# Mutational analysis of a nanobody designed against a YbjN domain-containing protein

The target was a YbjN domain-containing protein: MSRSTSSEAIERGWDEPWYRIRSEGFEASFLPSDGEDLDEVCNVDVFVTMEDGSRWTATVFTVTEVERLMKLWAGTDEALGGRYFWVSDGLIVRDPGIDNMTAVITGLIENGEFSEVFQRVTNH

The starting nanobody, numbered sequentially along its chain, was: QLQLVESGGGLVQAGGSMRLSCAASGTIIDLLVGWHRQAPGKQRELVAKIRGFITKYDDSVKGRFTISRDNTKNTVYLQMNSLKVEDTAVYYCAALDKSLTESLYWGQGTQVTVSS

All structures and binding outcomes were computed predictions rather than measurements.

## 1. K56->Y

K56, in the binder's CDR2, formed a salt bridge with target E36, lay against N43 and hydrogen-bonded to its backbone. With K56->Y, the predicted interaction lost strength against the starting design. Tyrosine packed against target S33 and N43 and hydrogen-bonded to E36, apparently an inadequate exchange.

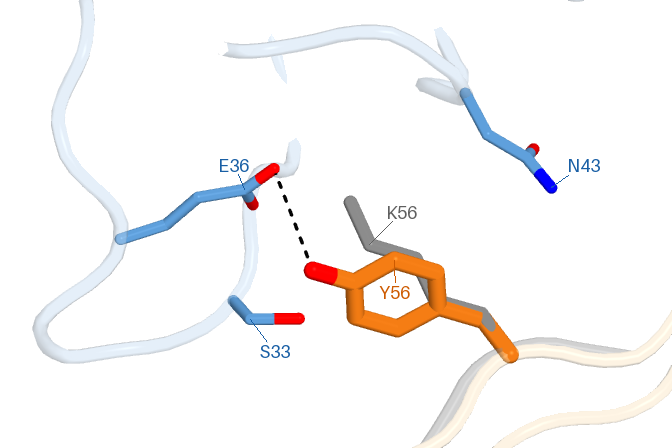
K56->Y with target S33, E36 and N43 (old side chain gray, new orange, target blue). Only one of the repeated predictions is pictured each time, with dashes for its possible hydrogen bonds; some don't hold up in repeat predictions, and the text doesn't count them.

## 2. T55->L

Binder T55, in CDR2, only grazed target N43, R68, L69 and L72. The computed call on T55->L was far worse. The complex could not be modelled reliably; perhaps leucine was too bulky here.

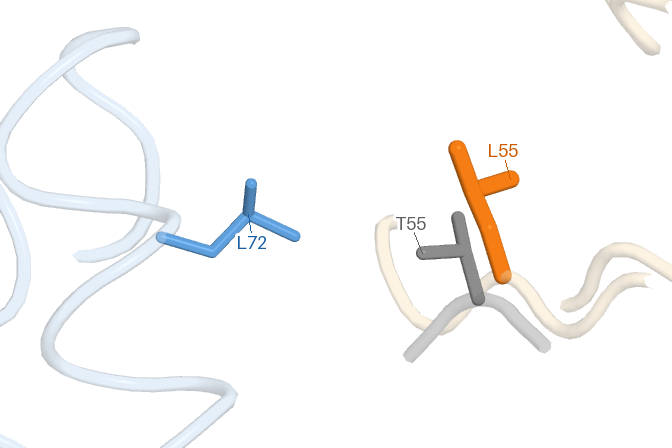
T55->L beside target L72.

## 3. F53->W, I54->T and K56->M

In CDR2, F53 touched target W73, E78 and A79, I54 packed against target F61, L69, W73 and F85, and K56 paired with target E36. The variant was annotated as sharply lowering predicted affinity. No dependable pose emerged. Polar threonine may have suited the hydrophobic patch poorly, but its effect was not isolated.

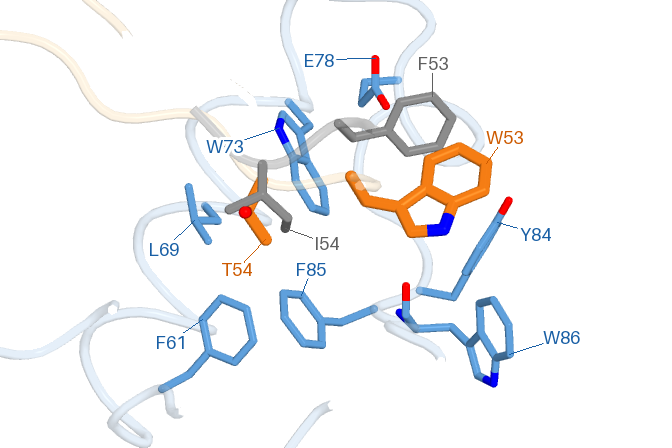
I54->T and F53->W with target F61, L69, W73 and F85.

## 4. F53->H, K98->F and L104->S

Binder F53 lay against target W73. In CDR3, K98 bridged target D45 and D89, and L104 touched target P17. The computed verdict was a large loss. The binder's placement was uncertain, although removing a positive charge between two aspartates plausibly contributed.

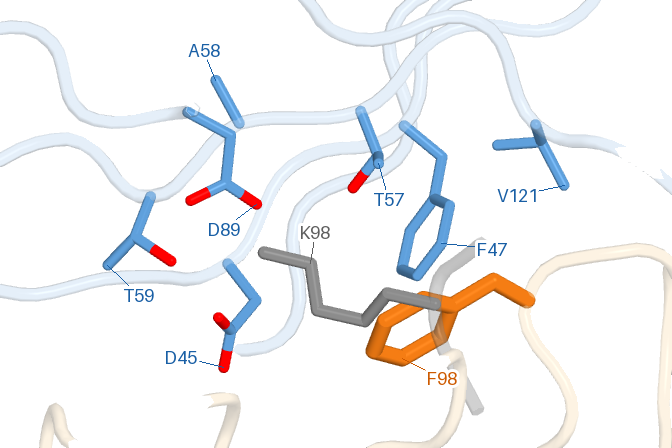
K98->F with target D45, F47 and D89.

## 5. T55->M, L96->I and E102->Y

Binder T55 and L96 made only glancing contacts, whereas E102, in CDR3, paired with target R20 and rested on W18 and F47. Together the mutations amounted to a severe downgrade in predicted binding. No reliable structure resulted, and the missing negative charge was only one possible cause.

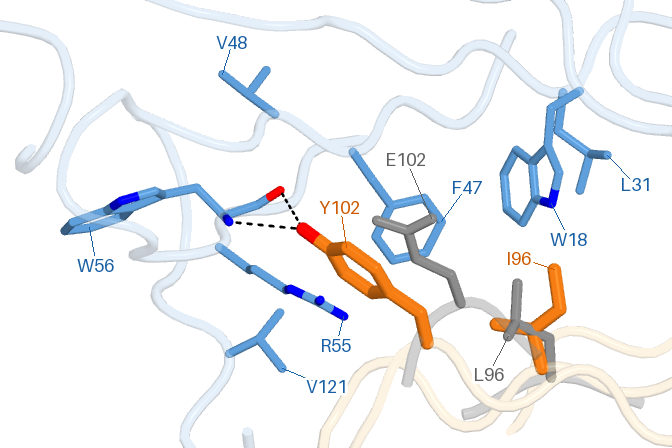
E102->Y and L96->I with target W18, L31 and F47.

## 6. L96->Y

L96, in CDR3, brushed target W18, L31 and F47. The L96->Y variant showed much poorer predicted binding. Its contacts could not be assigned, but a large ring with a hydroxyl may have fitted this hydrophobic space badly.

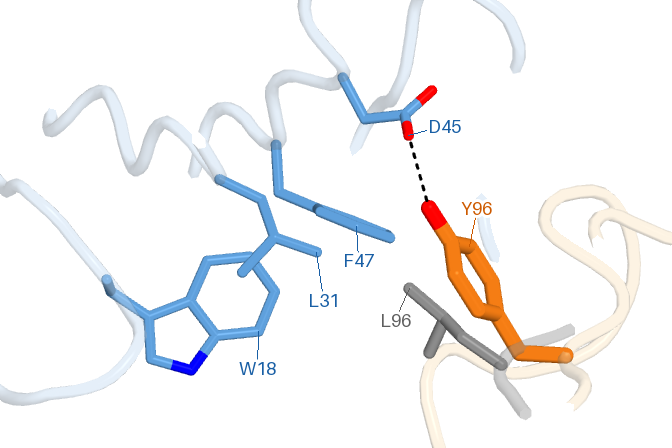
L96->Y with target W18, L31, D45 and F47.

## 7. K98->T

Besides bridging target D45 and D89, binder K98 packed against target F47 and T57 and hydrogen-bonded to T59 and the A58 backbone. With K98->T, the modelled interaction weakened. No pose was trustworthy; threonine presumably lacked the reach and charge to engage the aspartates.

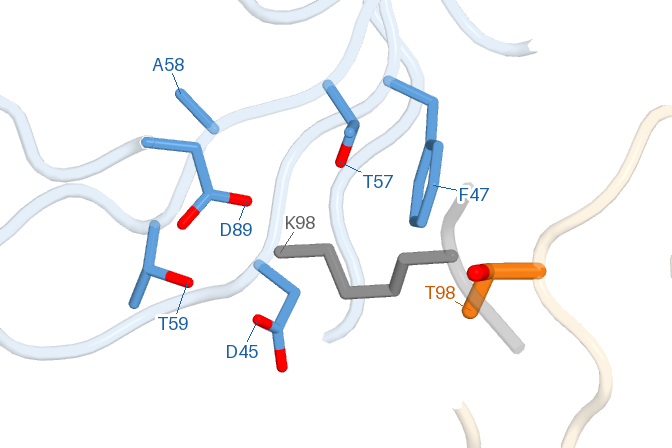
K98->T with target D45, T59 and D89.

## 8. R51->N

R51, in CDR2, formed a salt bridge with target D89 and a hydrogen bond with T59. R51->N was called far worse in predicted binding, leaving the starting sequence as the working design. The variant had no convincing pose, possibly because short, polar asparagine left this site underfilled.

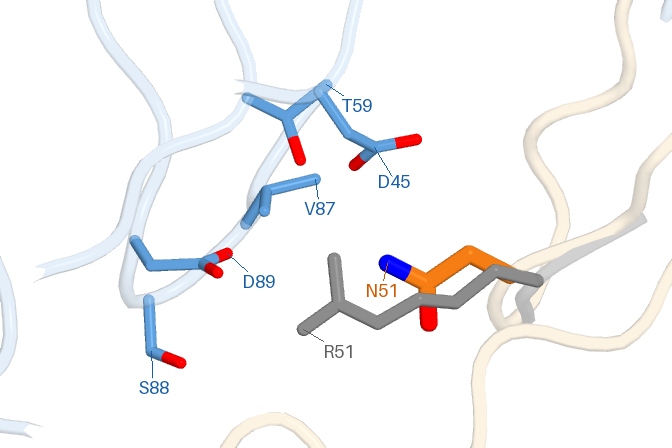
R51->N with target D45, T59 and D89.

## 9. F53->P, I54->V and T101->G

Binder F53 and I54 covered the patch around target W73, while T101, in CDR3, skimmed target F47 and V121. The computed verdict was a gain, and all three mutations entered the working design.

P53 kept a backbone hydrogen bond to target W73, V54 packed against target F61 and W73, and G101 remained peripheral. Binder R69 gained a salt bridge to target E78, while binder K56 lost its bond to the target's N43 backbone. Smaller side chains may have let the binder settle differently, though none could be credited alone.

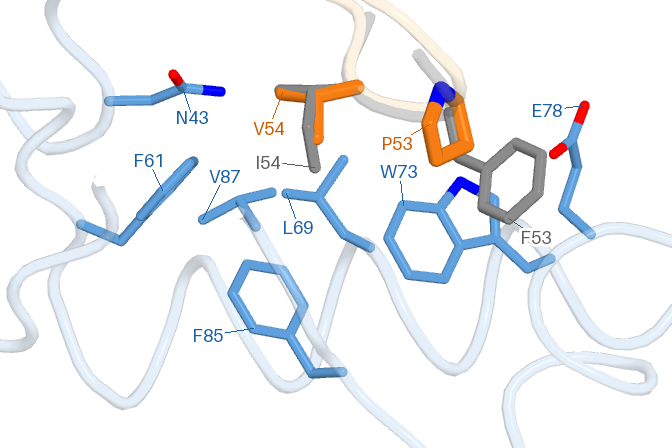
I54->V and F53->P with target F61, W73 and E78.

## 10. E102->N

Binder E102 paired with target R20 and lay against W18 and F47. E102->N was a major predicted downgrade from the new working design. The pose was unresolved, but neutral asparagine could not form the salt bridge, suggesting that the charge mattered.

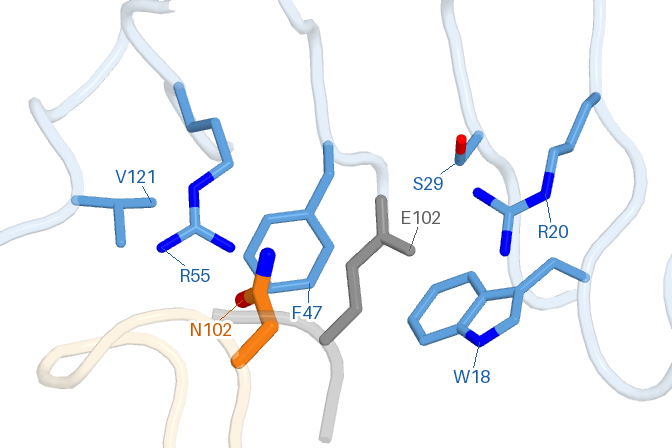
E102->N laid onto the earlier design's pose, with target W18, R20 and F47.

## 11. K56->D, S103->D and L104->F

Binder K56 paired with target E36, binder S103 had no stable contact, and binder L104 touched target P17. The variant showed essentially unchanged predicted binding and was not retained. D56 sat near the like charges of target E36 and E65, while F104 reached target P17, W18 and L31. Added packing may have offset the repulsion.

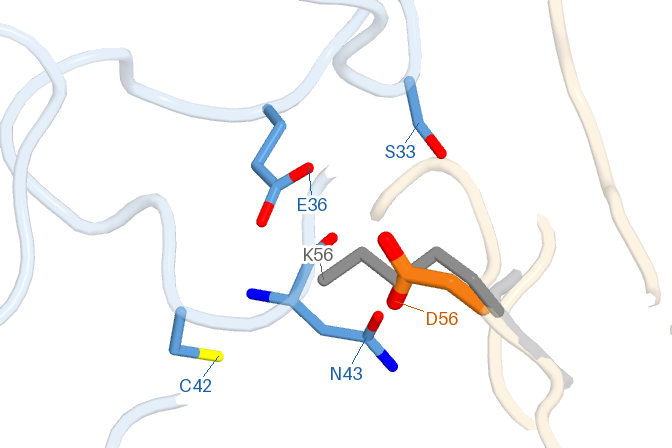
K56->D with target S33, E36 and N43.

## 12. R51->W

In the working design, R51 still paired with target D89. With R51->W, the predicted interaction lost much of its strength. Tryptophan hydrogen-bonded to target T59 and D89, but binder R69 lost its bridge to target E78, and binder T55 its backbone bond to target N43. The bulky ring may have shifted CDR2.

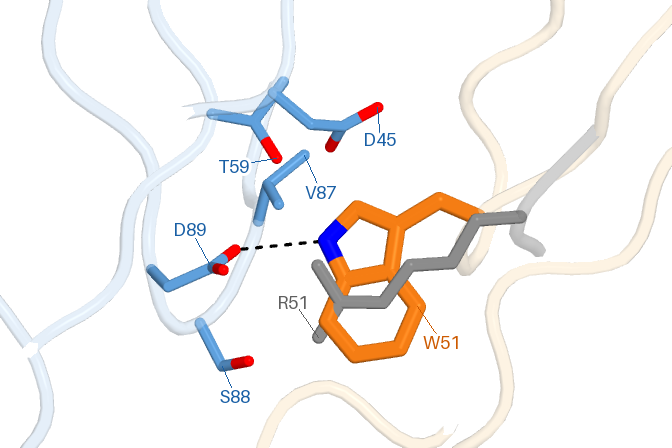
R51->W with target D45, T59 and D89.

## 13. P53->N, L100->S and G101->D

Binder P53 rested on target W73 and E78, and binder L100 on target H124, while binder G101 grazed target F47, R55 and V121. The computed call was far worse. Without a credible pose, lost nonpolar packing and altered loop shape were both possible explanations.

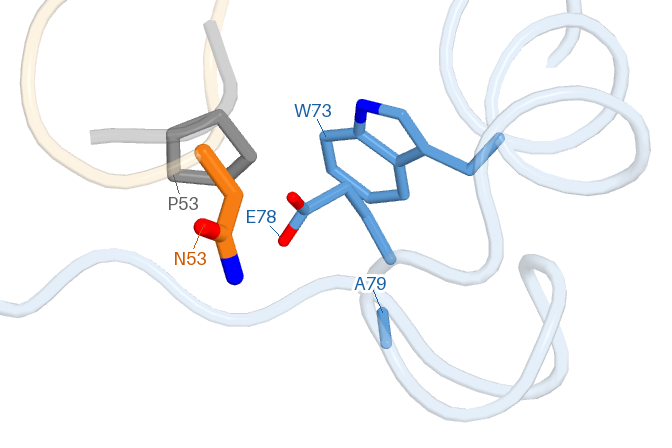
P53->N with target W73, E78 and A79.

## 14. R51->F, P53->K and L104->F

Binder R51, P53 and L104 contacted target D89, W73 and P17, respectively. The variant was annotated as roughly preserving predicted affinity and was set aside. F51 made little contact, K53 added target A79, and F104 added target W18 and L31. This packing may have compensated for the salt bridges lost by binder R51 and R69.

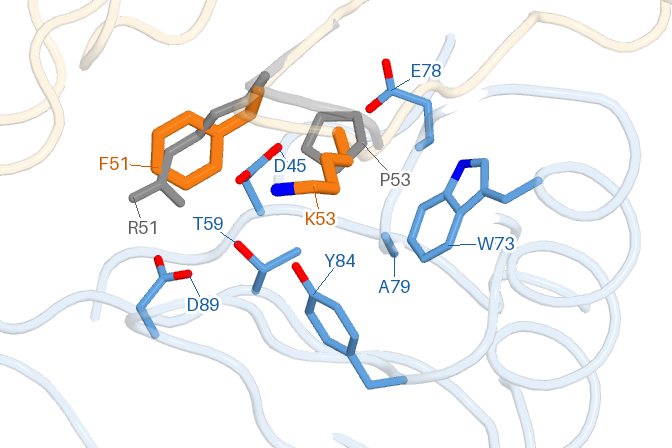
P53->K and R51->F with target T59, W73, E78 and D89.

## 15. L104->M

Binder L104 packed only against target P17. The verdict on L104->M was a predicted gain, and it joined the working design. Methionine also reached target L31, probably because its longer, flexible chain followed the hydrophobic surface more closely.

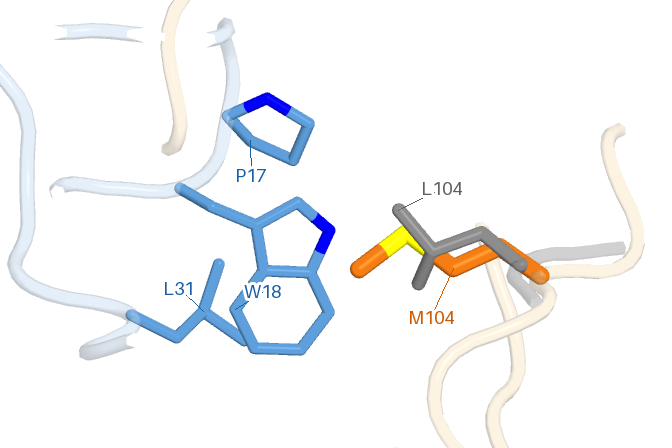
L104->M with target P17, W18 and L31.

## 16. K98->R

Binder K98 still bridged target D45 and D89 and bonded to A58 and T59. K98->R represented a steep downgrade in modelled binding. Arginine kept the same partners, and binder V54 and E102 gained contacts with target F85 and R55, respectively, so the contacts did not explain the result.

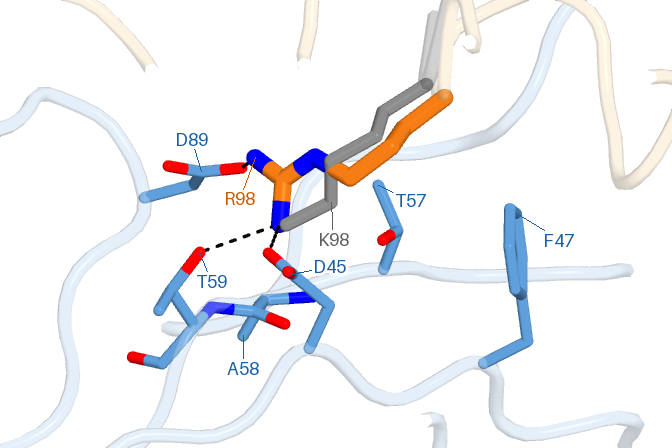
K98->R with target D45, F47, T59 and D89.

## 17. Y57->V

Y57, in CDR2, scarcely reached target S33. The Y57->V variant showed better predicted binding and became the working design. Valine made no lasting contact, but binder D58 now packed against target G35 and binder E102 hydrogen-bonded to target S29, suggesting an indirect benefit.

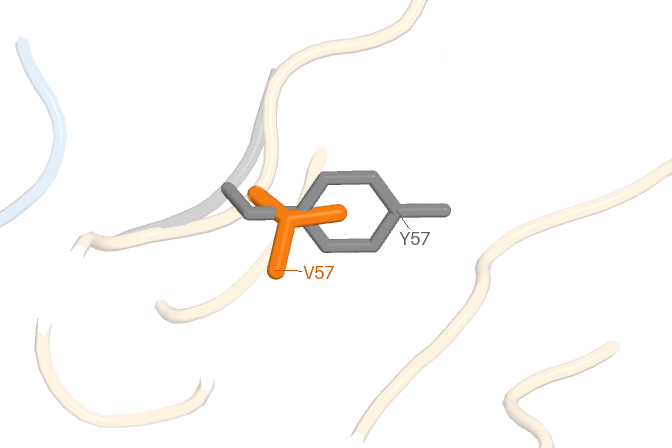
Y57->V, with no target residue close enough to be drawn.

## What the predictions favored

The best design carried F53->P, I54->V, Y57->V, T101->G and L104->M, and was predicted to bind far better than the start.

Its sequence was: QLQLVESGGGLVQAGGSMRLSCAASGTIIDLLVGWHRQAPGKQRELVAKIRGPVTKVDDSVKGRFTISRDNTKNTVYLQMNSLKVEDTAVYYCAALDKSLGESMYWGQGTQVTVSS

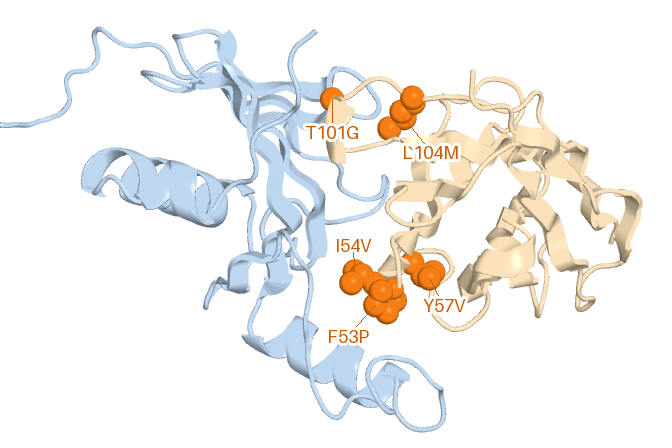
The final complex, with the target pale blue, the binder pale orange and side chains differing from the start as orange spheres.

The predictions favored complementary charges, particularly binder K98 between target D45 and D89, and binder E102 against target R20. Binder K49, R51, K56 and R69 added salt bridges to target D45, D89, E36 and E78, respectively, although R51 and K56 could be replaced in combinations that included L104->F.

Around these charges, they favored flexible, hydrophobic methionine at binder position 104 against target P17, W18 and L31, valine at binder position 57, and the compact binder set P53, V54 and G101. They disfavored replacing binder K98, even with arginine, neutralizing E102, changing R51 or K56 alone, and adding bulk at the lightly contacting positions 55 and 96.